The target is fungal prefoldin subunit 4.

Target sequence: MNRMLDRKDETDAEVNWDDQCKINTFSRLNQRLQYRKGYLKEKKLEKESIEDITEELELIDEERFFYKIGDIFIMLPIEEVKERLEKNQNEVDKNVDELEKEISKLDCYMEELKSDLYKKFGKAINLET

Starting minibinder sequence: SAESLSRLIRIAIKIARRAAEGNVDEAIREVRQYIREAESQEEIDYAFLDALRQLLAKVRAKQ

All structures and binding effects described here are computed predictions, which only experiments could confirm.

Q: Is the binder's S6R mutation a gain or a loss for binding?

A: A predicted loss, so the starting sequence remains the working design. S6, on the binder's first helix, hydrogen-bonds to target E56. Arginine could in principle pair with that glutamate, but the variant has no reliable modelled pose. A long, charged side chain may suit this spot poorly.

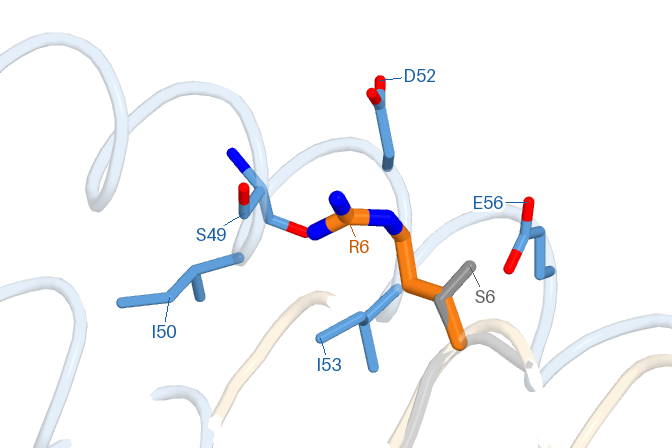
S6R is overlaid on the earlier pose, with the old side chain in gray, the new one in orange and target S49, I50, D52, I53 and E56 in blue. Dashes in these pictures mark polar contacts in a single prediction; some don't hold up in repeat predictions, and the text doesn't count them.

Q: Would swapping the working design for the R10Y variant improve binding?

A: No, a large setback is predicted. R10, also on the binder's first helix, forms a salt bridge with target E56. With tyrosine there, the binder cannot be placed with confidence. The likely cost is trading a flexible, positive side chain for a rigid, neutral ring beside an acidic surface.

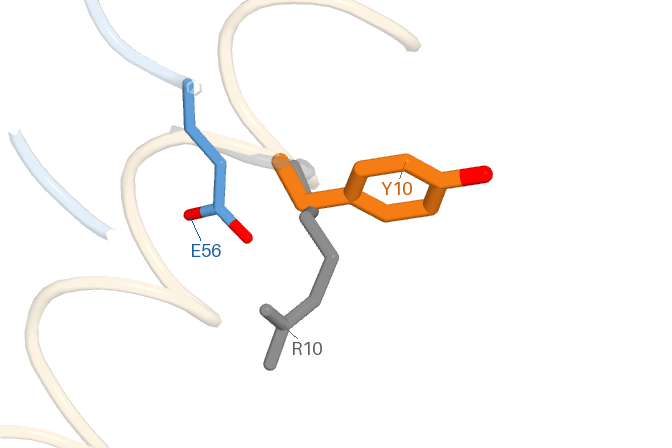
R10Y is laid onto the earlier pose beside target E56.

Q: What does I13V do to binding?

A: It sharply impairs predicted binding. The binder's I13, in the first helix, rests against target L59 and I60. Valine is similarly branched and nonpolar but one carbon shorter, so it may fail to fill the space. The variant's own contacts are uncertain.

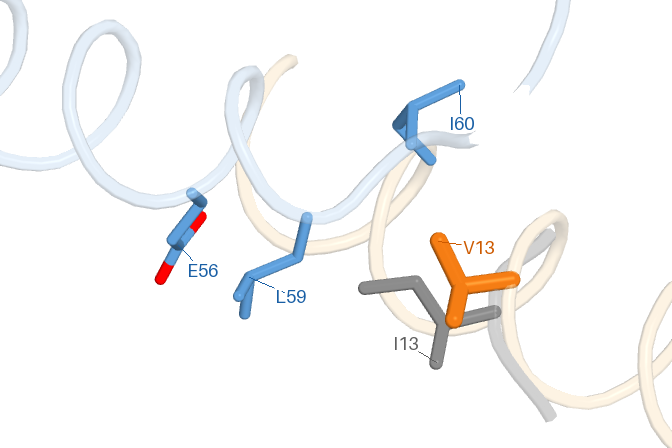
I13V is overlaid on the earlier pose near target E56, L59 and I60.

Q: After K58E, does the binder attach better than before?

A: No, it is expected to attach far less well. K58, on the binder's third helix, makes a salt bridge with target E62. The mutation reverses the charge, and no dependable pose emerges. An attraction has probably become a repulsion between two carboxylates.

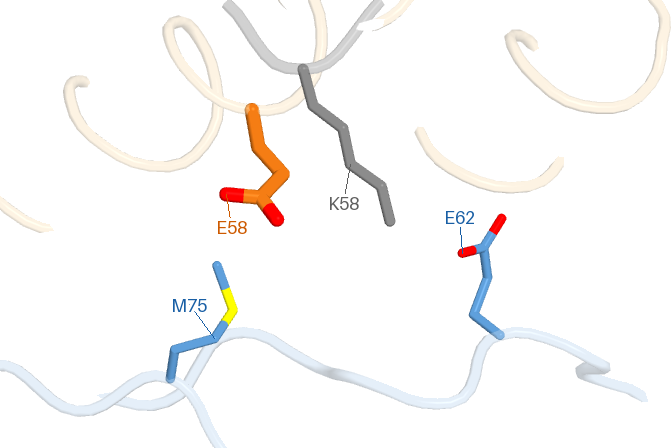
K58E is shown with target E62 and M75.

Q: Does Q54E count as a gain or a loss?

A: A loss, by the prediction. The binder's Q54 lies against target F66 from the third helix. Glutamate has nearly the same shape, which points to its charge as the trouble, since a carboxylate is costly to shield from water beside an aromatic ring. There is no trustworthy pose to check this against.

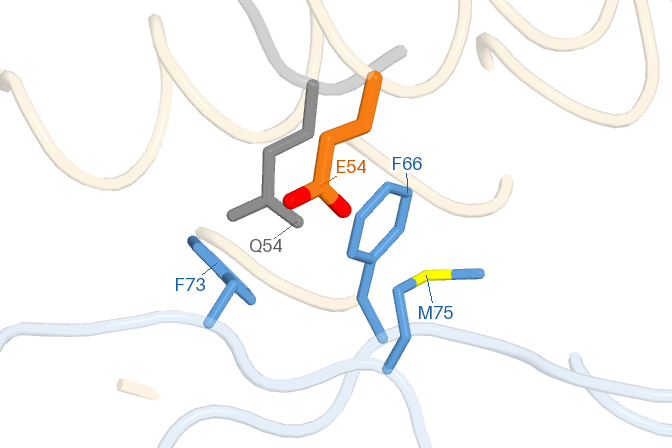
Q54E appears alongside target F66, F73 and M75.

Q: Would the I13W variant improve on the working design?

A: No, it is a computed setback. Tryptophan keeps binder position 13 hydrophobic, but whether it preserves isoleucine's contacts with target L59 and I60 is unresolved. With both a smaller and a larger replacement faring worse, the site seems to select for shape as well as nonpolar character.

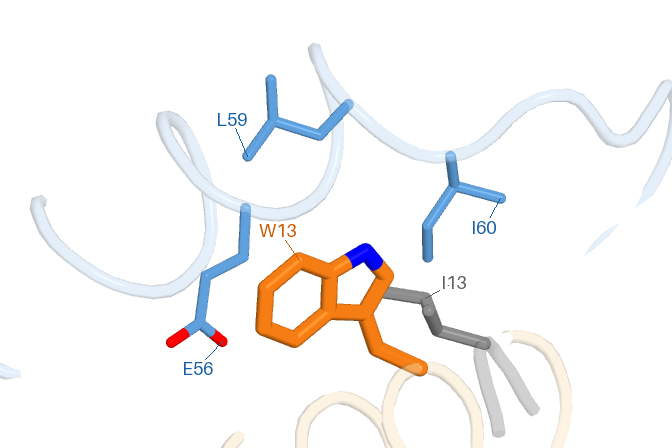
I13W is shown with target E56, L59 and I60.

Q: How does Q54V affect binding?

A: It impairs modelled binding, and the variant's placement is unclear. Valine might look like a natural partner for target F66, but it is short and branches close to the backbone. It may not reach the ring as the binder's glutamine does, and it is less comfortable in a helix.

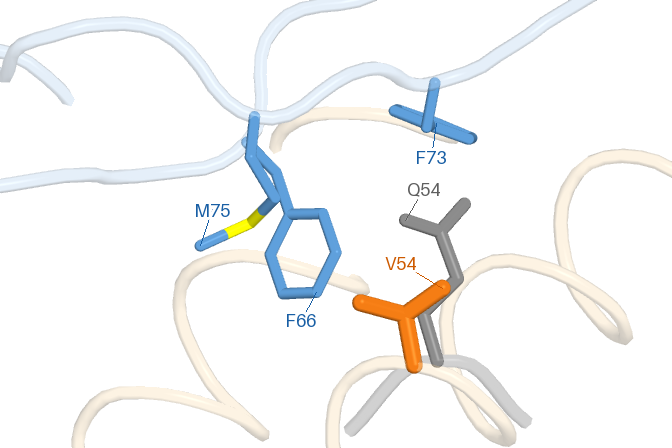
Q54V is drawn beside target F66, F73 and M75.

Q: With S6L, does the binder hold the target better?

A: Yes, it is predicted to attach far better, and this variant becomes the working design. Binder position 6 gives up its hydrogen bond to target E56, and the leucine nestles against target I50 and I53. Covering those nonpolar side chains is plausibly worth more than serine's polar contact.

The rest of the first helix adjusts too. Binder S4 gains a hydrogen bond to target K68, binder I9 reaches target Y67, and binder R10 hydrogen-bonds to target S49, while binder L5 loses touch with target F73. Some of the benefit may therefore come from the helix settling differently.

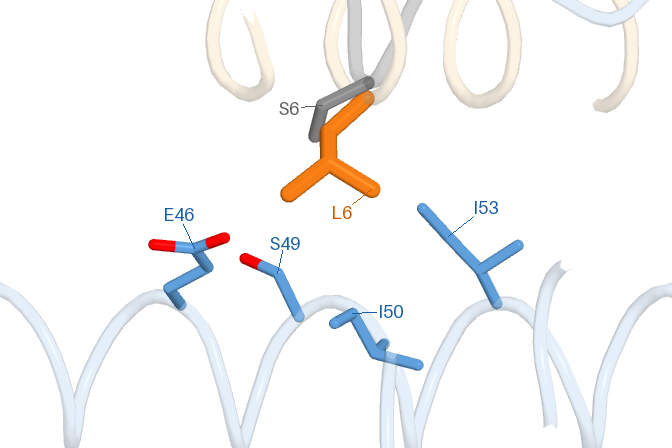
S6L is shown with the old binder laid onto the new pose, near target E46, S49, I50 and I53.

Q: Is K62L a gain or a loss for this working design?

A: A large predicted loss. The binder's K62, near the end of the third helix, forms a salt bridge with the target's E62. Leucine cannot make that pairing, and the variant finds no convincing pose. Together with K58E, this suggests that the target's glutamate favors positive partners.

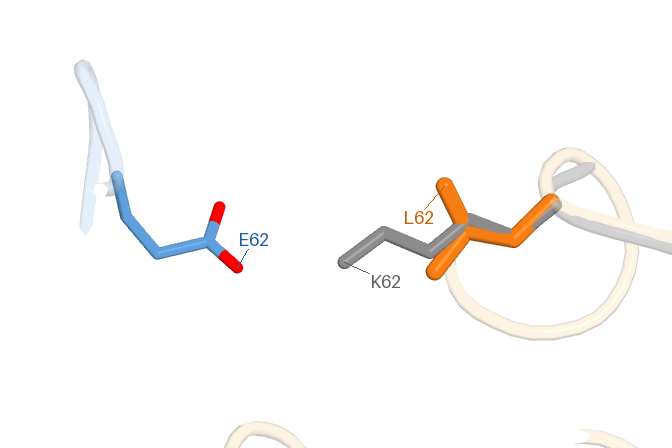
K62L is overlaid on the earlier pose next to target E62.

Q: Would adding Q54W to the working design improve it?

A: No, the computed result is a large setback. Tryptophan could conceivably stack on target F66, where the binder's glutamine rests, but no credible arrangement appears. The ring may be too bulky. Glutamine outperforms a charged, a shorter and a larger replacement, perhaps because it is both neutral and slender.

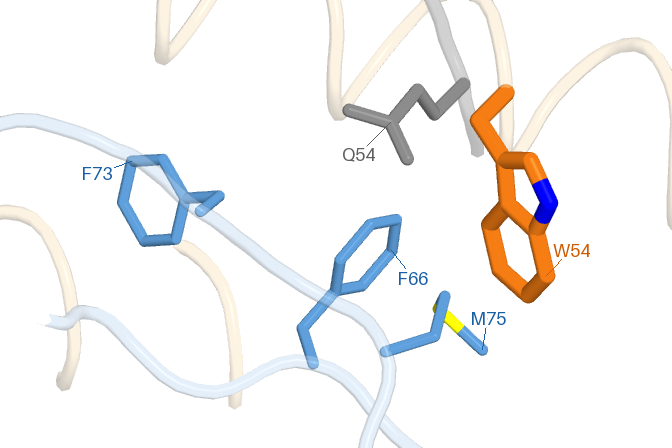
Q54W is shown with target F66, F73 and M75.

Q: What effect does A51M have on binding?

A: It greatly weakens predicted binding. A51, on the binder's third helix, sets its methyl group against target F73. Where methionine would lie is uncertain, but an alanine in direct contact suggests a close approach, which a longer side chain could obstruct.

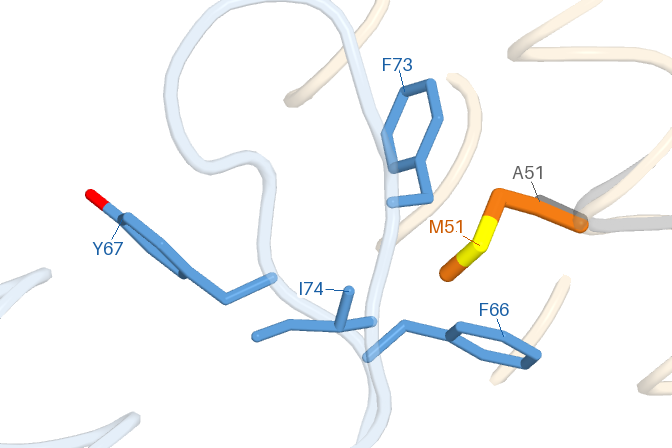
A51M is laid onto the earlier pose among target F66, Y67, F73 and I74.

Q: Does the binder attach better after A51W?

A: No, it is modelled to attach far less well. The tryptophan contacts target F65 and M75 in place of F73. Binder D45 gains a salt bridge to target K68, and binder F48 meets target F66. Meanwhile, the binder's first helix loses the S4 hydrogen bond to target K68, the I9 contact with target F65 and the R10 salt bridge to target D52. The extra bulk seems to shift the binder into a poorer fit, despite the new contacts.

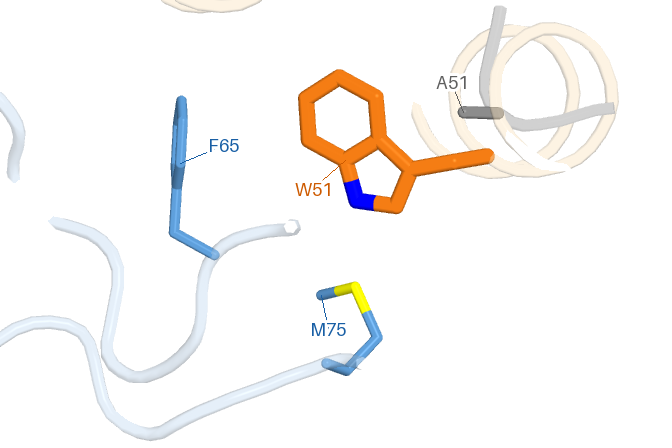
A51W is shown with the old binder laid onto the new pose, beside target F65 and M75.

Q: Does I9M bring a gain or a loss?

A: A predicted gain, so the working design now carries S6L+I9M. The binder's I9 touches target I53, F65 and Y67. Methionine keeps these partners and also reaches target L85, probably because its longer, unbranched chain can extend farther into the hydrophobic patch. Along the same helix, binder L5 regains target F73, binder A12 meets target F66, and binder R17 forms a salt bridge with target E56.

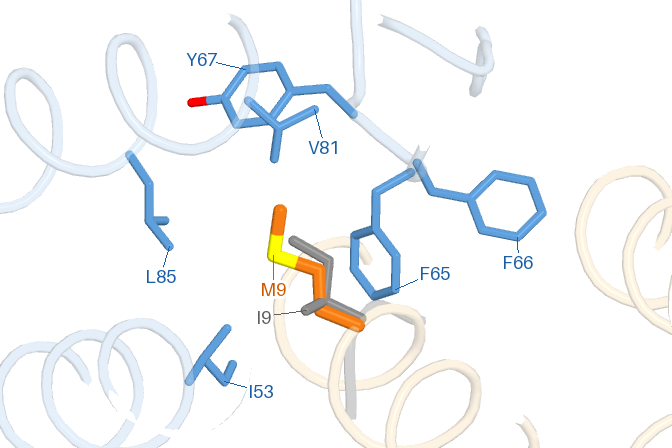
I9M is surrounded by target I53, F65, F66, Y67, V81 and L85.

Q: Would switching to the S1W variant improve binding?

A: No, it is predicted to be a lateral change and is not kept. S1, in the loop at the binder's amino terminus, only grazes target K68. Tryptophan lies against target Y67, K68 and N88, yet brings no clear benefit. The contacts alone do not explain this, though a mobile chain end may make a poor anchor.

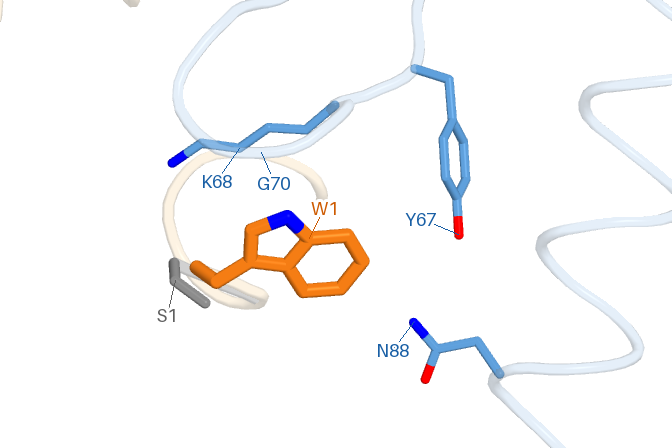
S1W appears with target Y67, K68, G70 and N88.

Q: What does I13R do to binding?

A: It severely impairs computed binding. In the current working design, binder I13 sits among target I53, E56, L57, I60 and F65, a mostly nonpolar group. The arginine variant cannot be positioned reliably. Burying a charge here probably costs more than any pairing with target E56 could repay.

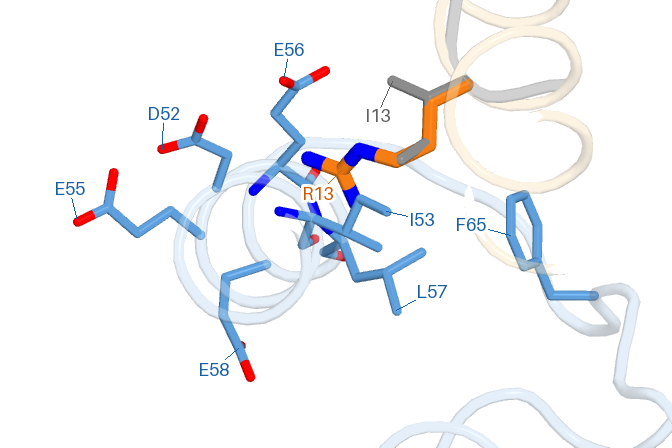
I13R is overlaid on the earlier pose amid target D52, I53, E55, E56, L57, E58 and F65.

Q: After R17K, is the binder's attachment any better?

A: No, it is expected to be about as before, and arginine stays. Either side chain forms a salt bridge from the binder's first helix to target E56, so the two appear interchangeable in this role.

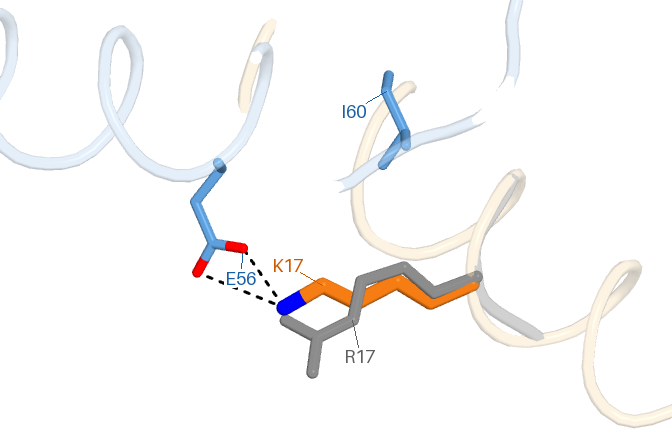
R17K is shown with target E56 and I60.

Q: Is R17W a gain or a loss?

A: Neither, as the prediction is a wash, and the working design is unchanged. Tryptophan replaces the salt bridge to target E56 with a hydrogen bond and leans on target L59 and I60. These contacts may offset the lost ion pair, so binder position 17 does not seem to require a charge.

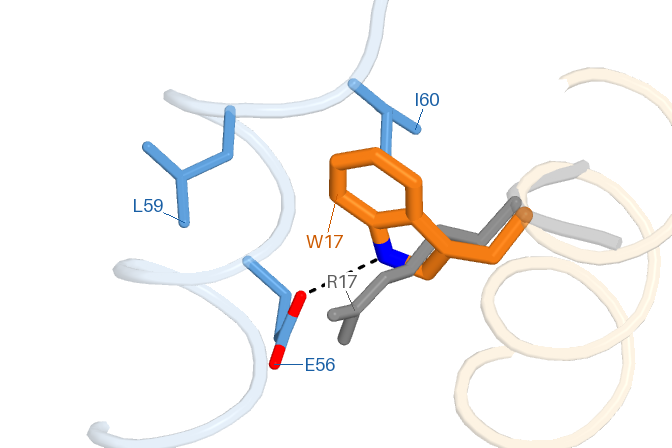
R17W is drawn beside target E56, L59 and I60.

Q: Would the I13K variant be an improvement on the working design?

A: No, a large setback is expected, with no dependable pose. Lysine is slimmer than arginine, but it still brings a charge to where the binder's isoleucine meets target I53, L57, I60 and F65. Every replacement tried here is consistent with a nonpolar site that fits isoleucine closely.

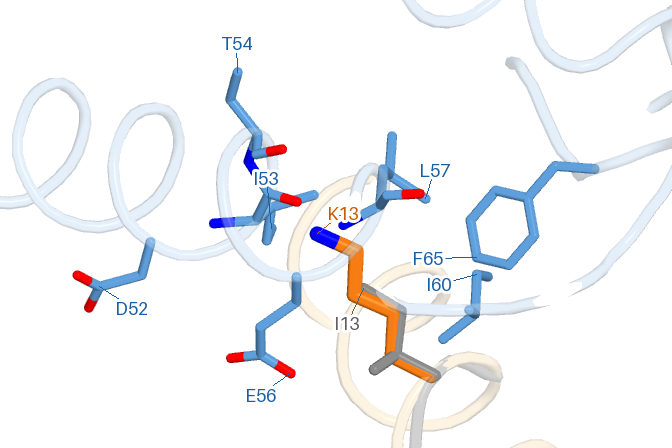
I13K is laid onto the earlier pose among target D52, I53, T54, E56, L57, I60 and F65.

Q: How does R10K affect binding?

A: It leaves predicted binding essentially unchanged and is not carried forward. Like arginine, lysine hydrogen-bonds to target S49 and lies along target S49 and I53. The salt bridge to target D52 disappears, as does the contact between binder I13 and target I60. Set beside R10Y, this suggests that a flexible, positive side chain matters more than one particular ion pair.

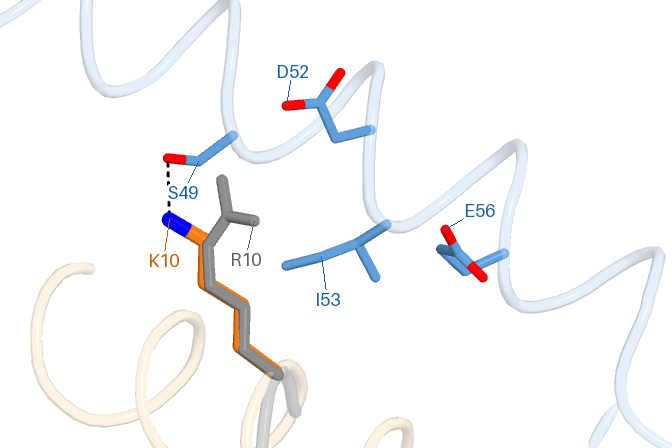
R10K is shown with target S49, D52, I53 and E56.

The best design of the series is S6L+I9M, which is predicted to bind far better than the starting sequence and has a confidently modelled interface.

Final sequence: SAESLLRLMRIAIKIARRAAEGNVDEAIREVRQYIREAESQEEIDYAFLDALRQLLAKVRAKQ

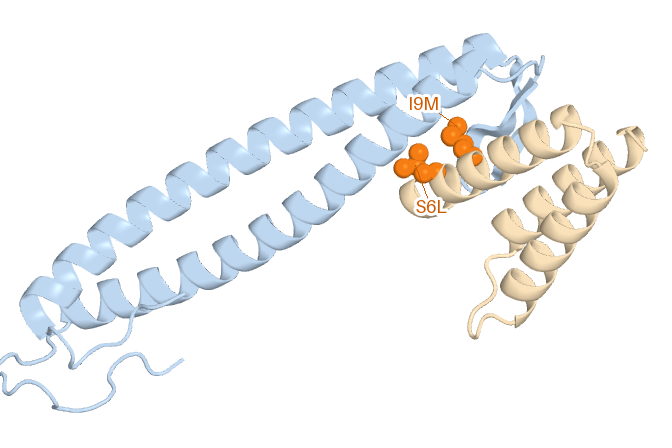
The whole final complex is shown with the target in pale blue, the binder in pale orange and the S6L+I9M side chains as orange spheres.

For this target, the predictions favor a binder whose first helix presents a well-fitted hydrophobic face. That means leucine at position 6 against target I50 and I53, methionine at 9 reaching to target Y67 and L85, and isoleucine at 13 among target I53, L57, I60 and F65. Beside this face, binder position 10 does well with arginine or lysine. Position 17 accepts arginine, lysine or tryptophan, and position 1 serine or tryptophan.

On the binder's third helix, the predictions favor a small alanine at 51 against target F66 and F73, a neutral glutamine at 54 against target F66, and lysines at 58 and 62 to pair with target E62. They argue against bulk at binder position 51, a charge or a change of size at 13 or 54, arginine at 6, and removing or reversing the positive charge at 10, 58 or 62.